User: The target is a DUF6881 domain-containing protein from Pseudoduganella.
Target sequence: MIYVDVLWLHTDDALPVRIVSELDAQRYEVRKLEFFRTRGVGFAESDFAFGSTELDPAPVPELPQINADTRRHGAEISAQEFEALWRQYASA
Starting nanobody: QVQLVESGGGLVQVGGSLRLSCVVSGSVPGVNGVGWYRQAPGKRREMVADIRSDGTTNYAGSVKGRFTISRDNAKKTSYLQMNNVKPEDTGVYYCRLFVFPSYWGQGTQVTVSS

Predicted structure:
């Protein structure tokens, strides 16, 4: 499993400001959290989704491609960091 | 808000032609291109064609020579021209913005009949 945390700098309240993803070896999303400025946190996994958040049917790009846009700041995180965020936000 | 709306789907006979359109409203920073994907019942969504910001086009081997992707940046529209359609072209066609996170349309049904 691969874990990525992407900060996204913009002013549109309809778009997430942070996306935290659990990816399989082919970089397909398995679980996802989306953080919004005004409407809280959306989350998705294979059988459940909350808010407008959905798993992407296409693979997530590699970090250098994501980070090519200076308004996106992506990094790999640990499974432990992801599980802490998931436990905190996806149990609503 | 970003929305993608596909149109132009429907019933088409084998060997026929159909043109799909995808209109994008709103904007997302960092879009690198637009693509068309399709999904047949019980199968994964697969790439059909894409056009990158630099104008480079890519096609799935199964559609090369029969389908053409194009775009009109002034209208924020992508087109998929489908010629000489085959039964295996049947499915729901989705447009996608190449950006992280991805944005998808709701799809348009194409059904190829004999």

Reply: All structures and binding effects here are computed from a prediction of the interface, not measured.

User: Numbering sequentially, is the nanobody a worse binder after p.Val31Pro and p.Phe100Tyr?

Reply: Yes, it is predicted to bind far worse, so the starting design stays the template. In CDR3, Phe100 nestles among target Val6, Ile19, Val60 and Ile66, and its backbone hydrogen-bonds to target Arg72. CDR1's Val31 has no stable contact. The variant finds no reliable placement, and either swap could be responsible.

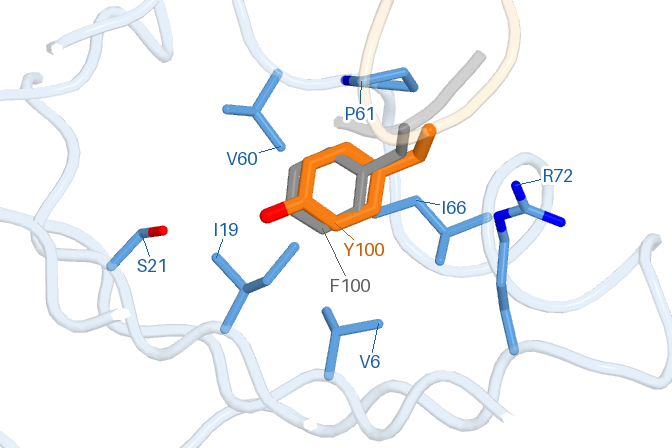
Binder p.Phe100Tyr, old side chain gray and new orange, with target Val6, Ile19, Val60 and Ile66 in blue. Each close-up shows one of several predicted models, with close polar atoms joined by dashes; the text goes by what most predictions agree on, which may be fewer bonds.

User: Would p.Gly30Arg with p.Phe100Val make a stronger or weaker candidate?

Reply: Much weaker, the model suggests, with no dependable pose. Valine may underfill Phe100's hydrophobic pocket, while arginine adds bulk and positive charge where Gly30 grazes target Asp69, Arg71 and Arg72.

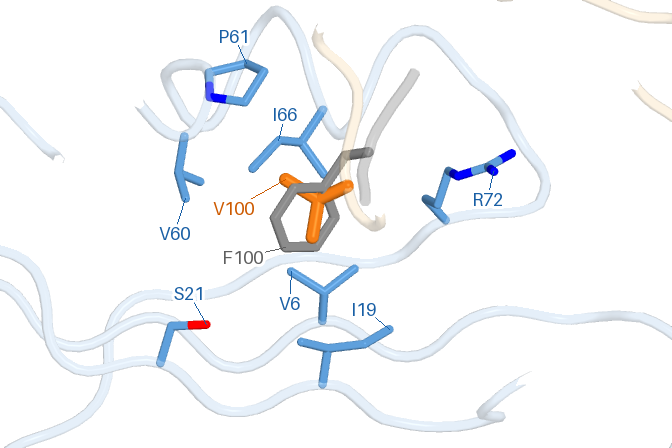
Binder p.Phe100Val beside target Val6, Ile19, Val60 and Ile66.

User: Would p.Val99Glu with p.Tyr103Asn outcompete the template?

Reply: No, it is predicted to lose. Position 99 only brushes target Arg72 either way, but Asn103 gives up the tyrosine's packing against target Trp8 and Leu15, perhaps being too small and polar. The binder shifts, losing CDR1 contacts.

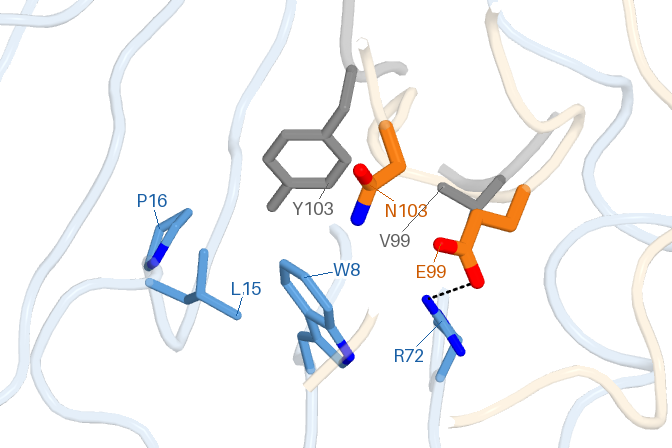
Binder p.Tyr103Asn and p.Val99Glu near target Trp8, Leu15 and Arg72.

User: If I introduce p.Phe100Ile and p.Pro101Thr, does binding go down?

Reply: Yes, predicted binding drops steeply, and no trustworthy pose emerges. The swaps remove both the aromatic ring in the pocket and the proline resting on target Trp8, which may also stiffen CDR3.

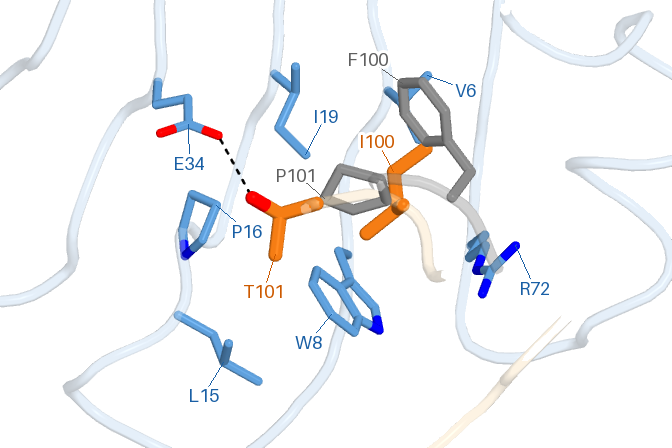
Binder p.Phe100Ile and p.Pro101Thr near target Val6, Trp8 and Ile19.

User: Is it a worse binder after p.Phe100Met and p.Tyr103Leu?

Reply: Yes, far worse in the prediction. Both replacements are hydrophobic, yet the model cannot place the binder with confidence. Greasiness alone seems insufficient for the pocket, the target's Trp8 and Leu15 patch, or both.

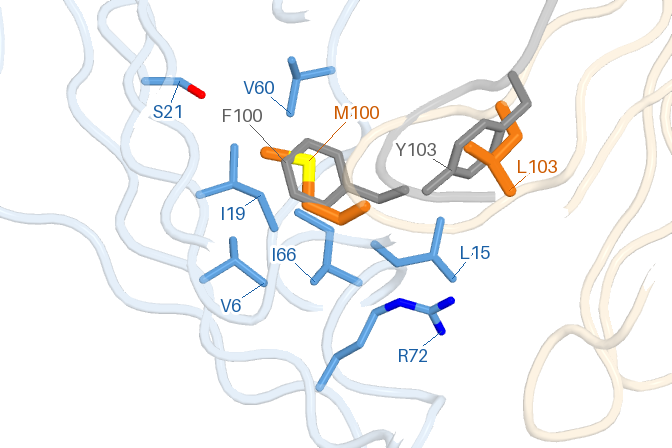
Binder p.Phe100Met and p.Tyr103Leu near target Leu15, Ile19 and Ile66.

User: Stronger or weaker with p.Gly30His and p.Val99Tyr?

Reply: Much weaker, by prediction, and without a settled pose. Both original residues merely skim the target around its Arg72, so there may be little room for added rings.

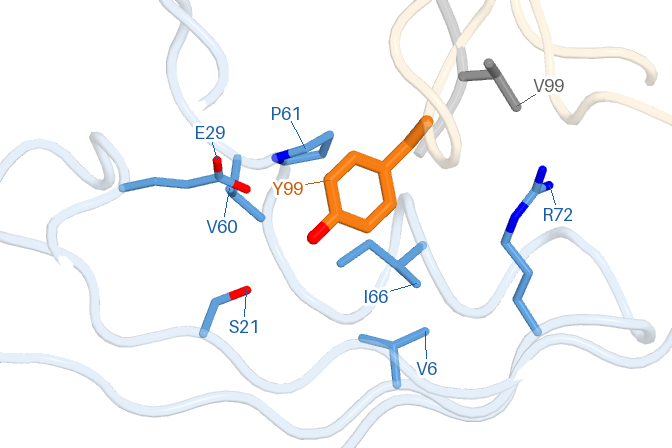
Binder p.Val99Tyr near target Val60, Ile66 and Arg72.

User: Would p.Arg96Ser with p.Pro101Asn beat the template?

Reply: No, it is expected to lose. Ser96 drops CDR3's faint touch on target Ala58 and Pro59, and polar Asn101 leaves target Trp8. The binder slides, and its Pro29 and Phe100 lose their backbone hydrogen bonds to target Arg72.

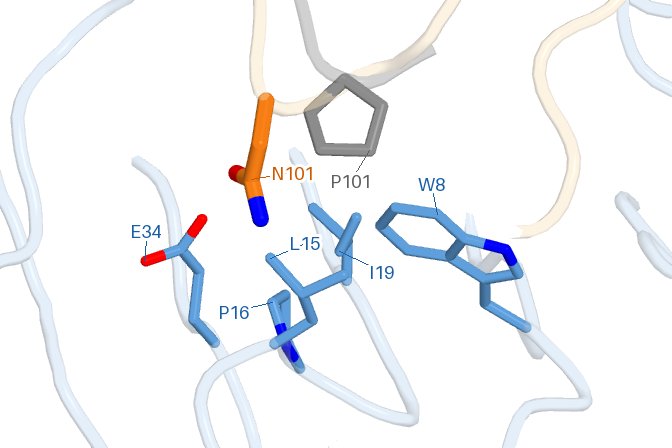
Binder p.Pro101Asn near target Trp8, Leu15 and Ile19.

User: Does binding fall with p.Val28Phe and p.Phe100Trp?

Reply: Yes, sharply in the model. Trp100 still occupies the pocket and hydrogen-bonds to target Glu29, but loses the backbone bond to target Arg72. Phe28 lacks the valine's contact with target Trp8. The pose is different, perhaps to accommodate the larger rings.

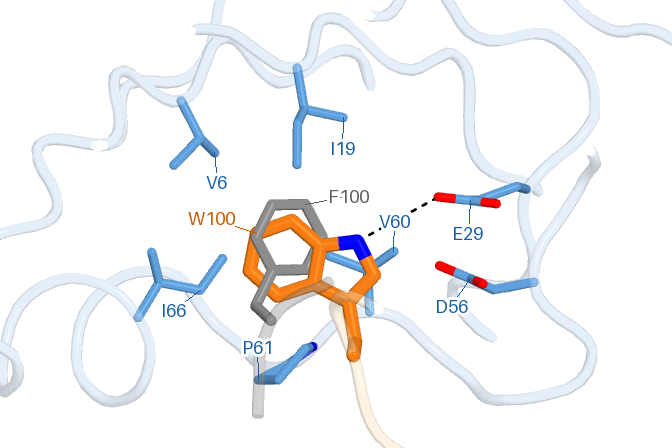
Binder p.Phe100Trp among target Val6, Ile19, Glu29 and Ile66.

User: Is it a worse binder after p.Pro29Thr and p.Arg52Lys?

Reply: No, it is predicted to bind about the same, and the template stands. Thr29 trades packing against target Arg71 for a hydrogen bond to target Asp69, keeping its backbone bond to target Arg72. Position 52, in CDR2, stays out of contact. Binder Val28 and Tyr103 leave target Trp8, possibly offsetting any gain.

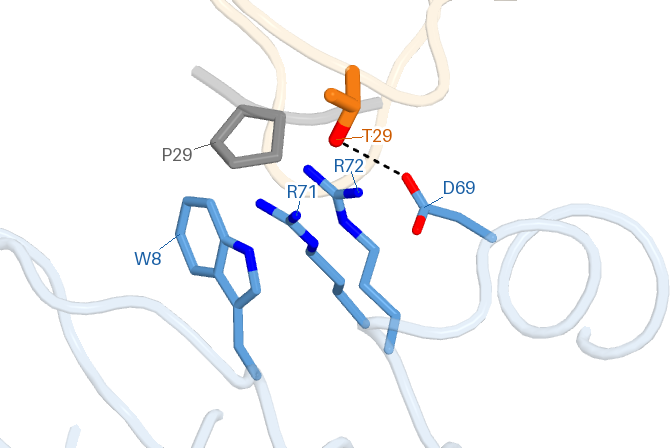
Binder p.Pro29Thr near target Asp69, Arg71 and Arg72.

User: Stronger or weaker with p.Asn32Arg and p.Pro101Ile?

Reply: Far weaker, the prediction suggests, with no credible placement. CDR1's Asn32 has no lasting contact to lose, so I suspect the missing proline against target Trp8, though the arginine could also interfere.

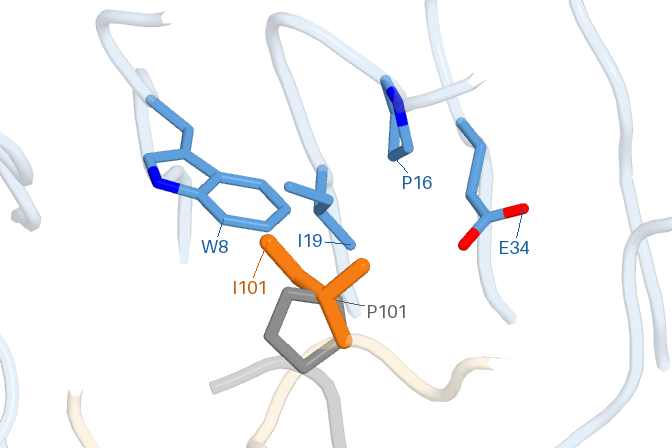
Binder p.Pro101Ile near target Trp8 and Ile19.

User: Would p.Arg96Lys with p.Ser102Thr outcompete the template?

Reply: No, it is predicted to lose badly, and its pose is uncertain. Ser102 hydrogen-bonds to target Asp56, while Arg96 grazes target Ala58 and Pro59. The swaps preserve hydroxyl and charge, so these contacts don't explain the loss.

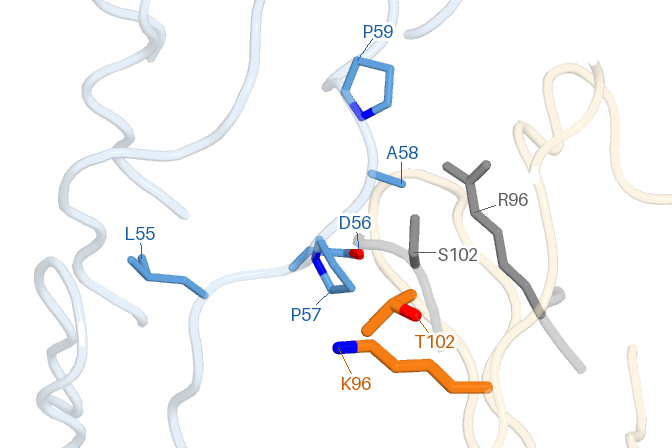
Binder p.Arg96Lys and p.Ser102Thr near target Asp56, Ala58 and Pro59.

User: Does binding go down with p.Arg96Lys and p.Ser102Tyr?

Reply: Yes, computed binding plunges, again with no reliable pose. Tyrosine may be too long to mimic serine's bond to target Asp56, but Lys96, shared with the previous round, is also a suspect.

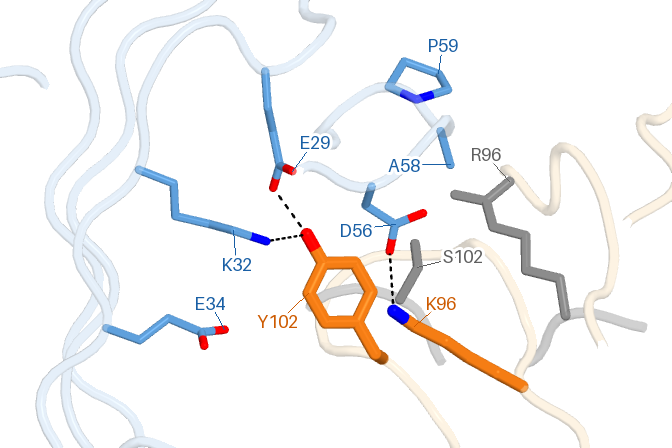
Binder p.Ser102Tyr and p.Arg96Lys near target Glu34, Asp56 and Ala58.

User: Is it a worse binder after p.Ser102Thr and p.Tyr103Ile?

Reply: Yes, it is modelled as worse. Thr102 keeps the hydrogen bond to target Asp56, whereas Ile103 loses target Trp8 and Leu15. The missing tyrosine ring looks the likelier cause.

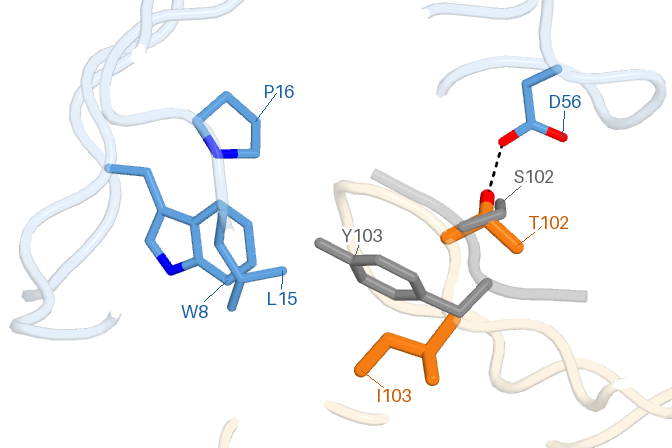
Binder p.Tyr103Ile and p.Ser102Thr near target Trp8, Leu15 and Asp56.

User: Stronger or weaker with p.Gly30His and p.Asn32Leu?

Reply: Weaker, according to the model. Neither new residue engages the target, and binder Val28 and Pro29 lose their hold on target Trp8, Arg71 and Arg72. Replacing the flexible glycine may reshape CDR1.

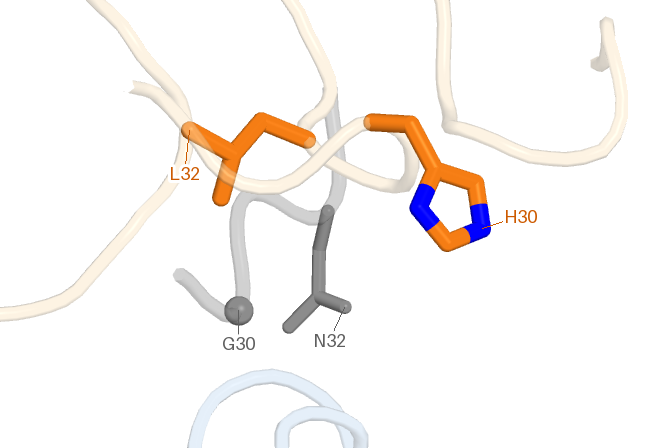
Binder p.Gly30His and p.Asn32Leu, old binder overlaid on the new pose, with no target residue close enough to draw.

User: Would p.Phe98Glu with p.Phe100Tyr outcompete the template?

Reply: Yes, it is predicted to win, and it becomes the template. Tyr100 lies against target Val60, Pro61 and Ile66, keeps the backbone bond to target Arg72, and adds a hydrogen bond to target Glu29, suiting a greasy pocket with an acidic partner. Position 98 goes from no stable contact to grazing target Ala58. The pose shifts, and framework Arg45 forms a salt bridge with target Glu54.

Tyr100 fares badly alongside Pro31 in the first round, so either that proline is harmful or the tyrosine needs Glu98.

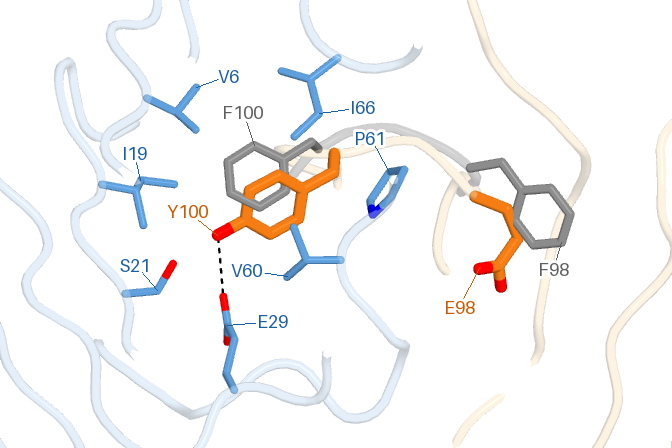
Binder p.Phe100Tyr and p.Phe98Glu near target Glu29, Val60, Pro61 and Ile66.

User: From there, does binding go down with p.Tyr100Phe and p.Ser102Gly?

Reply: Yes, predicted binding drops a long way. Phe100 fills the pocket but cannot hydrogen-bond to target Glu29. Gly102 loses a light touch on target Trp8, and binder Pro101 lets go of target Val6 and Arg72. The lost hydroxyl, a floppier loop or both could be responsible.

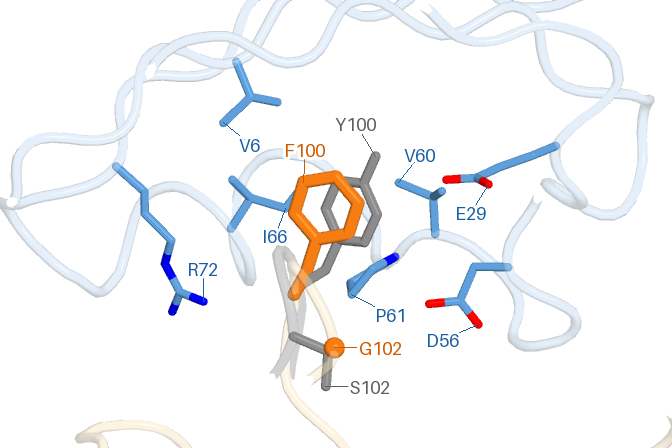
Binder p.Tyr100Phe and p.Ser102Gly near target Glu29, Asp56 and Arg72.

User: Is it a worse binder after p.Pro29Asn and p.Tyr103Pro?

Reply: No, it is predicted to bind better, and both swaps enter the template. Pro29 only leans on target Asp69. Asn29 also reaches target Ala68 and makes a backbone hydrogen bond to Asp69, plausibly through the amide hydrogen that proline lacks. Binder Ser27 and Gly30 gain backbone bonds to target Arg71 and Gln65, respectively. Pro103 preserves the packing against target Trp8 and Leu15.

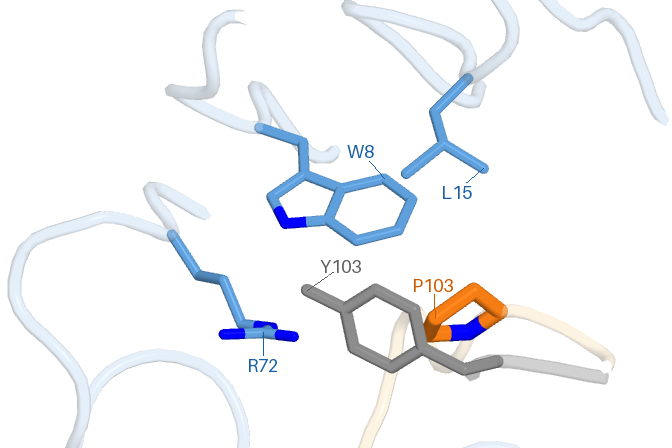
Binder p.Tyr103Pro near target Trp8, Leu15 and Arg72.

User: Stronger or weaker with p.Gly30Asp and p.Asn32Gly?

Reply: Weaker, the model suggests. In the template, Gly30's backbone and Asn32's amide both hydrogen-bond to target Gln65. Neither replacement does, and binder residues 27 to 29 lose contacts too, as if CDR1 binds as a unit.

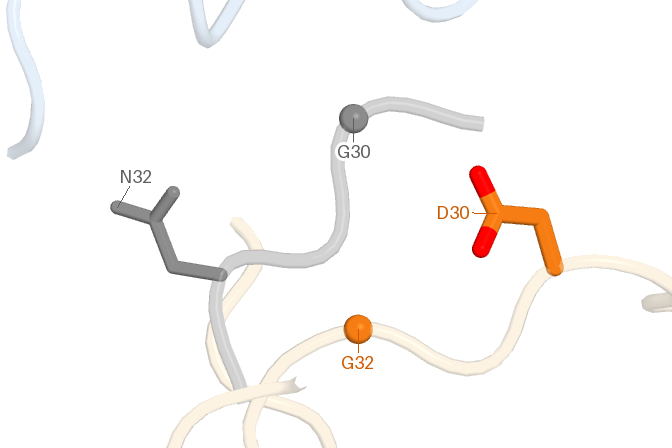
Binder p.Gly30Asp and p.Asn32Gly, old binder overlaid on the new pose, with no target residue near enough to show.

User: Would p.Ser102Thr with p.Pro103Tyr outcompete the template?

Reply: Yes, it is expected to win, and both swaps are kept. Tyr103 covers target Trp8 and Leu15 as the proline does, perhaps more broadly. Thr102 skims target Asp56 as well as Trp8, and binder Tyr100 now also presses against target Glu29. These modest changes don't show which swap helps.

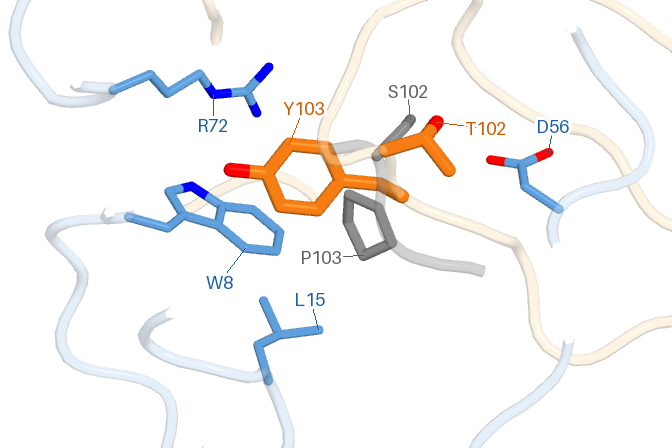
Binder p.Pro103Tyr and p.Ser102Thr near target Trp8, Leu15 and Asp56.

User: Which design is best overall?

Reply: That one, carrying p.Pro29Asn, p.Phe98Glu, p.Phe100Tyr and p.Ser102Thr. It is predicted to bind far better than the start, with a confidently modelled interface.
Final sequence: QVQLVESGGGLVQVGGSLRLSCVVSGSVNGVNGVGWYRQAPGKRREMVADIRSDGTTNYAGSVKGRFTISRDNAKKTSYLQMNNVKPEDTGVYYCRLEVYPTYWGQGTQVTVSS

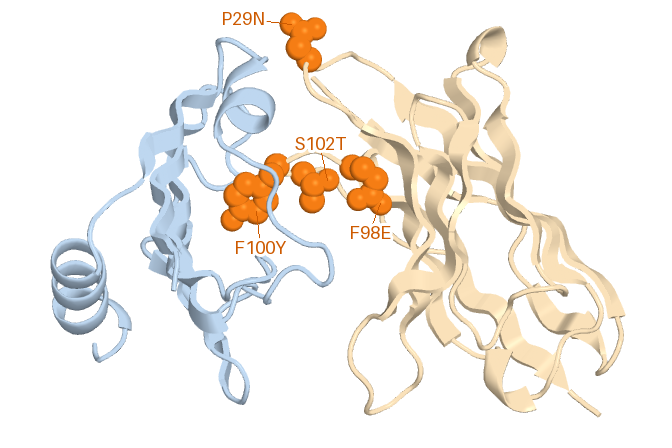
The final complex, target pale blue and binder pale orange, with side chains that differ from the start as orange spheres.

User: What does this target want from a binder?

Reply: The predictions favor a CDR3 anchored by Tyr100, alongside Glu98, with its ring among target Val6, Val60, Pro61 and Ile66 and its hydroxyl on target Glu29. They favor Pro101 against target Trp8 and Ile19, with the backbones of both 100 and 101 bonded to target Arg72. Position 102 suits a small hydroxyl side chain, and 103 a ring, tyrosine or proline, over target Trp8 and Leu15.

In CDR1, they favor Asn29, Gly30 and Asn32, hydrogen-bonding to target Asp69 and Gln65. Binder Arg96 and Arg44 form salt bridges with target Asp56 and Asp47, respectively, while framework Tyr37 and Trp104 rest on target Pro57.

Variants with a nonaromatic residue or tryptophan at 100, or with Pro101, Gly30, Arg96 or Val99 replaced, all fare worse in the predictions. Since the swaps come in pairs, these are patterns to avoid rather than isolated effects.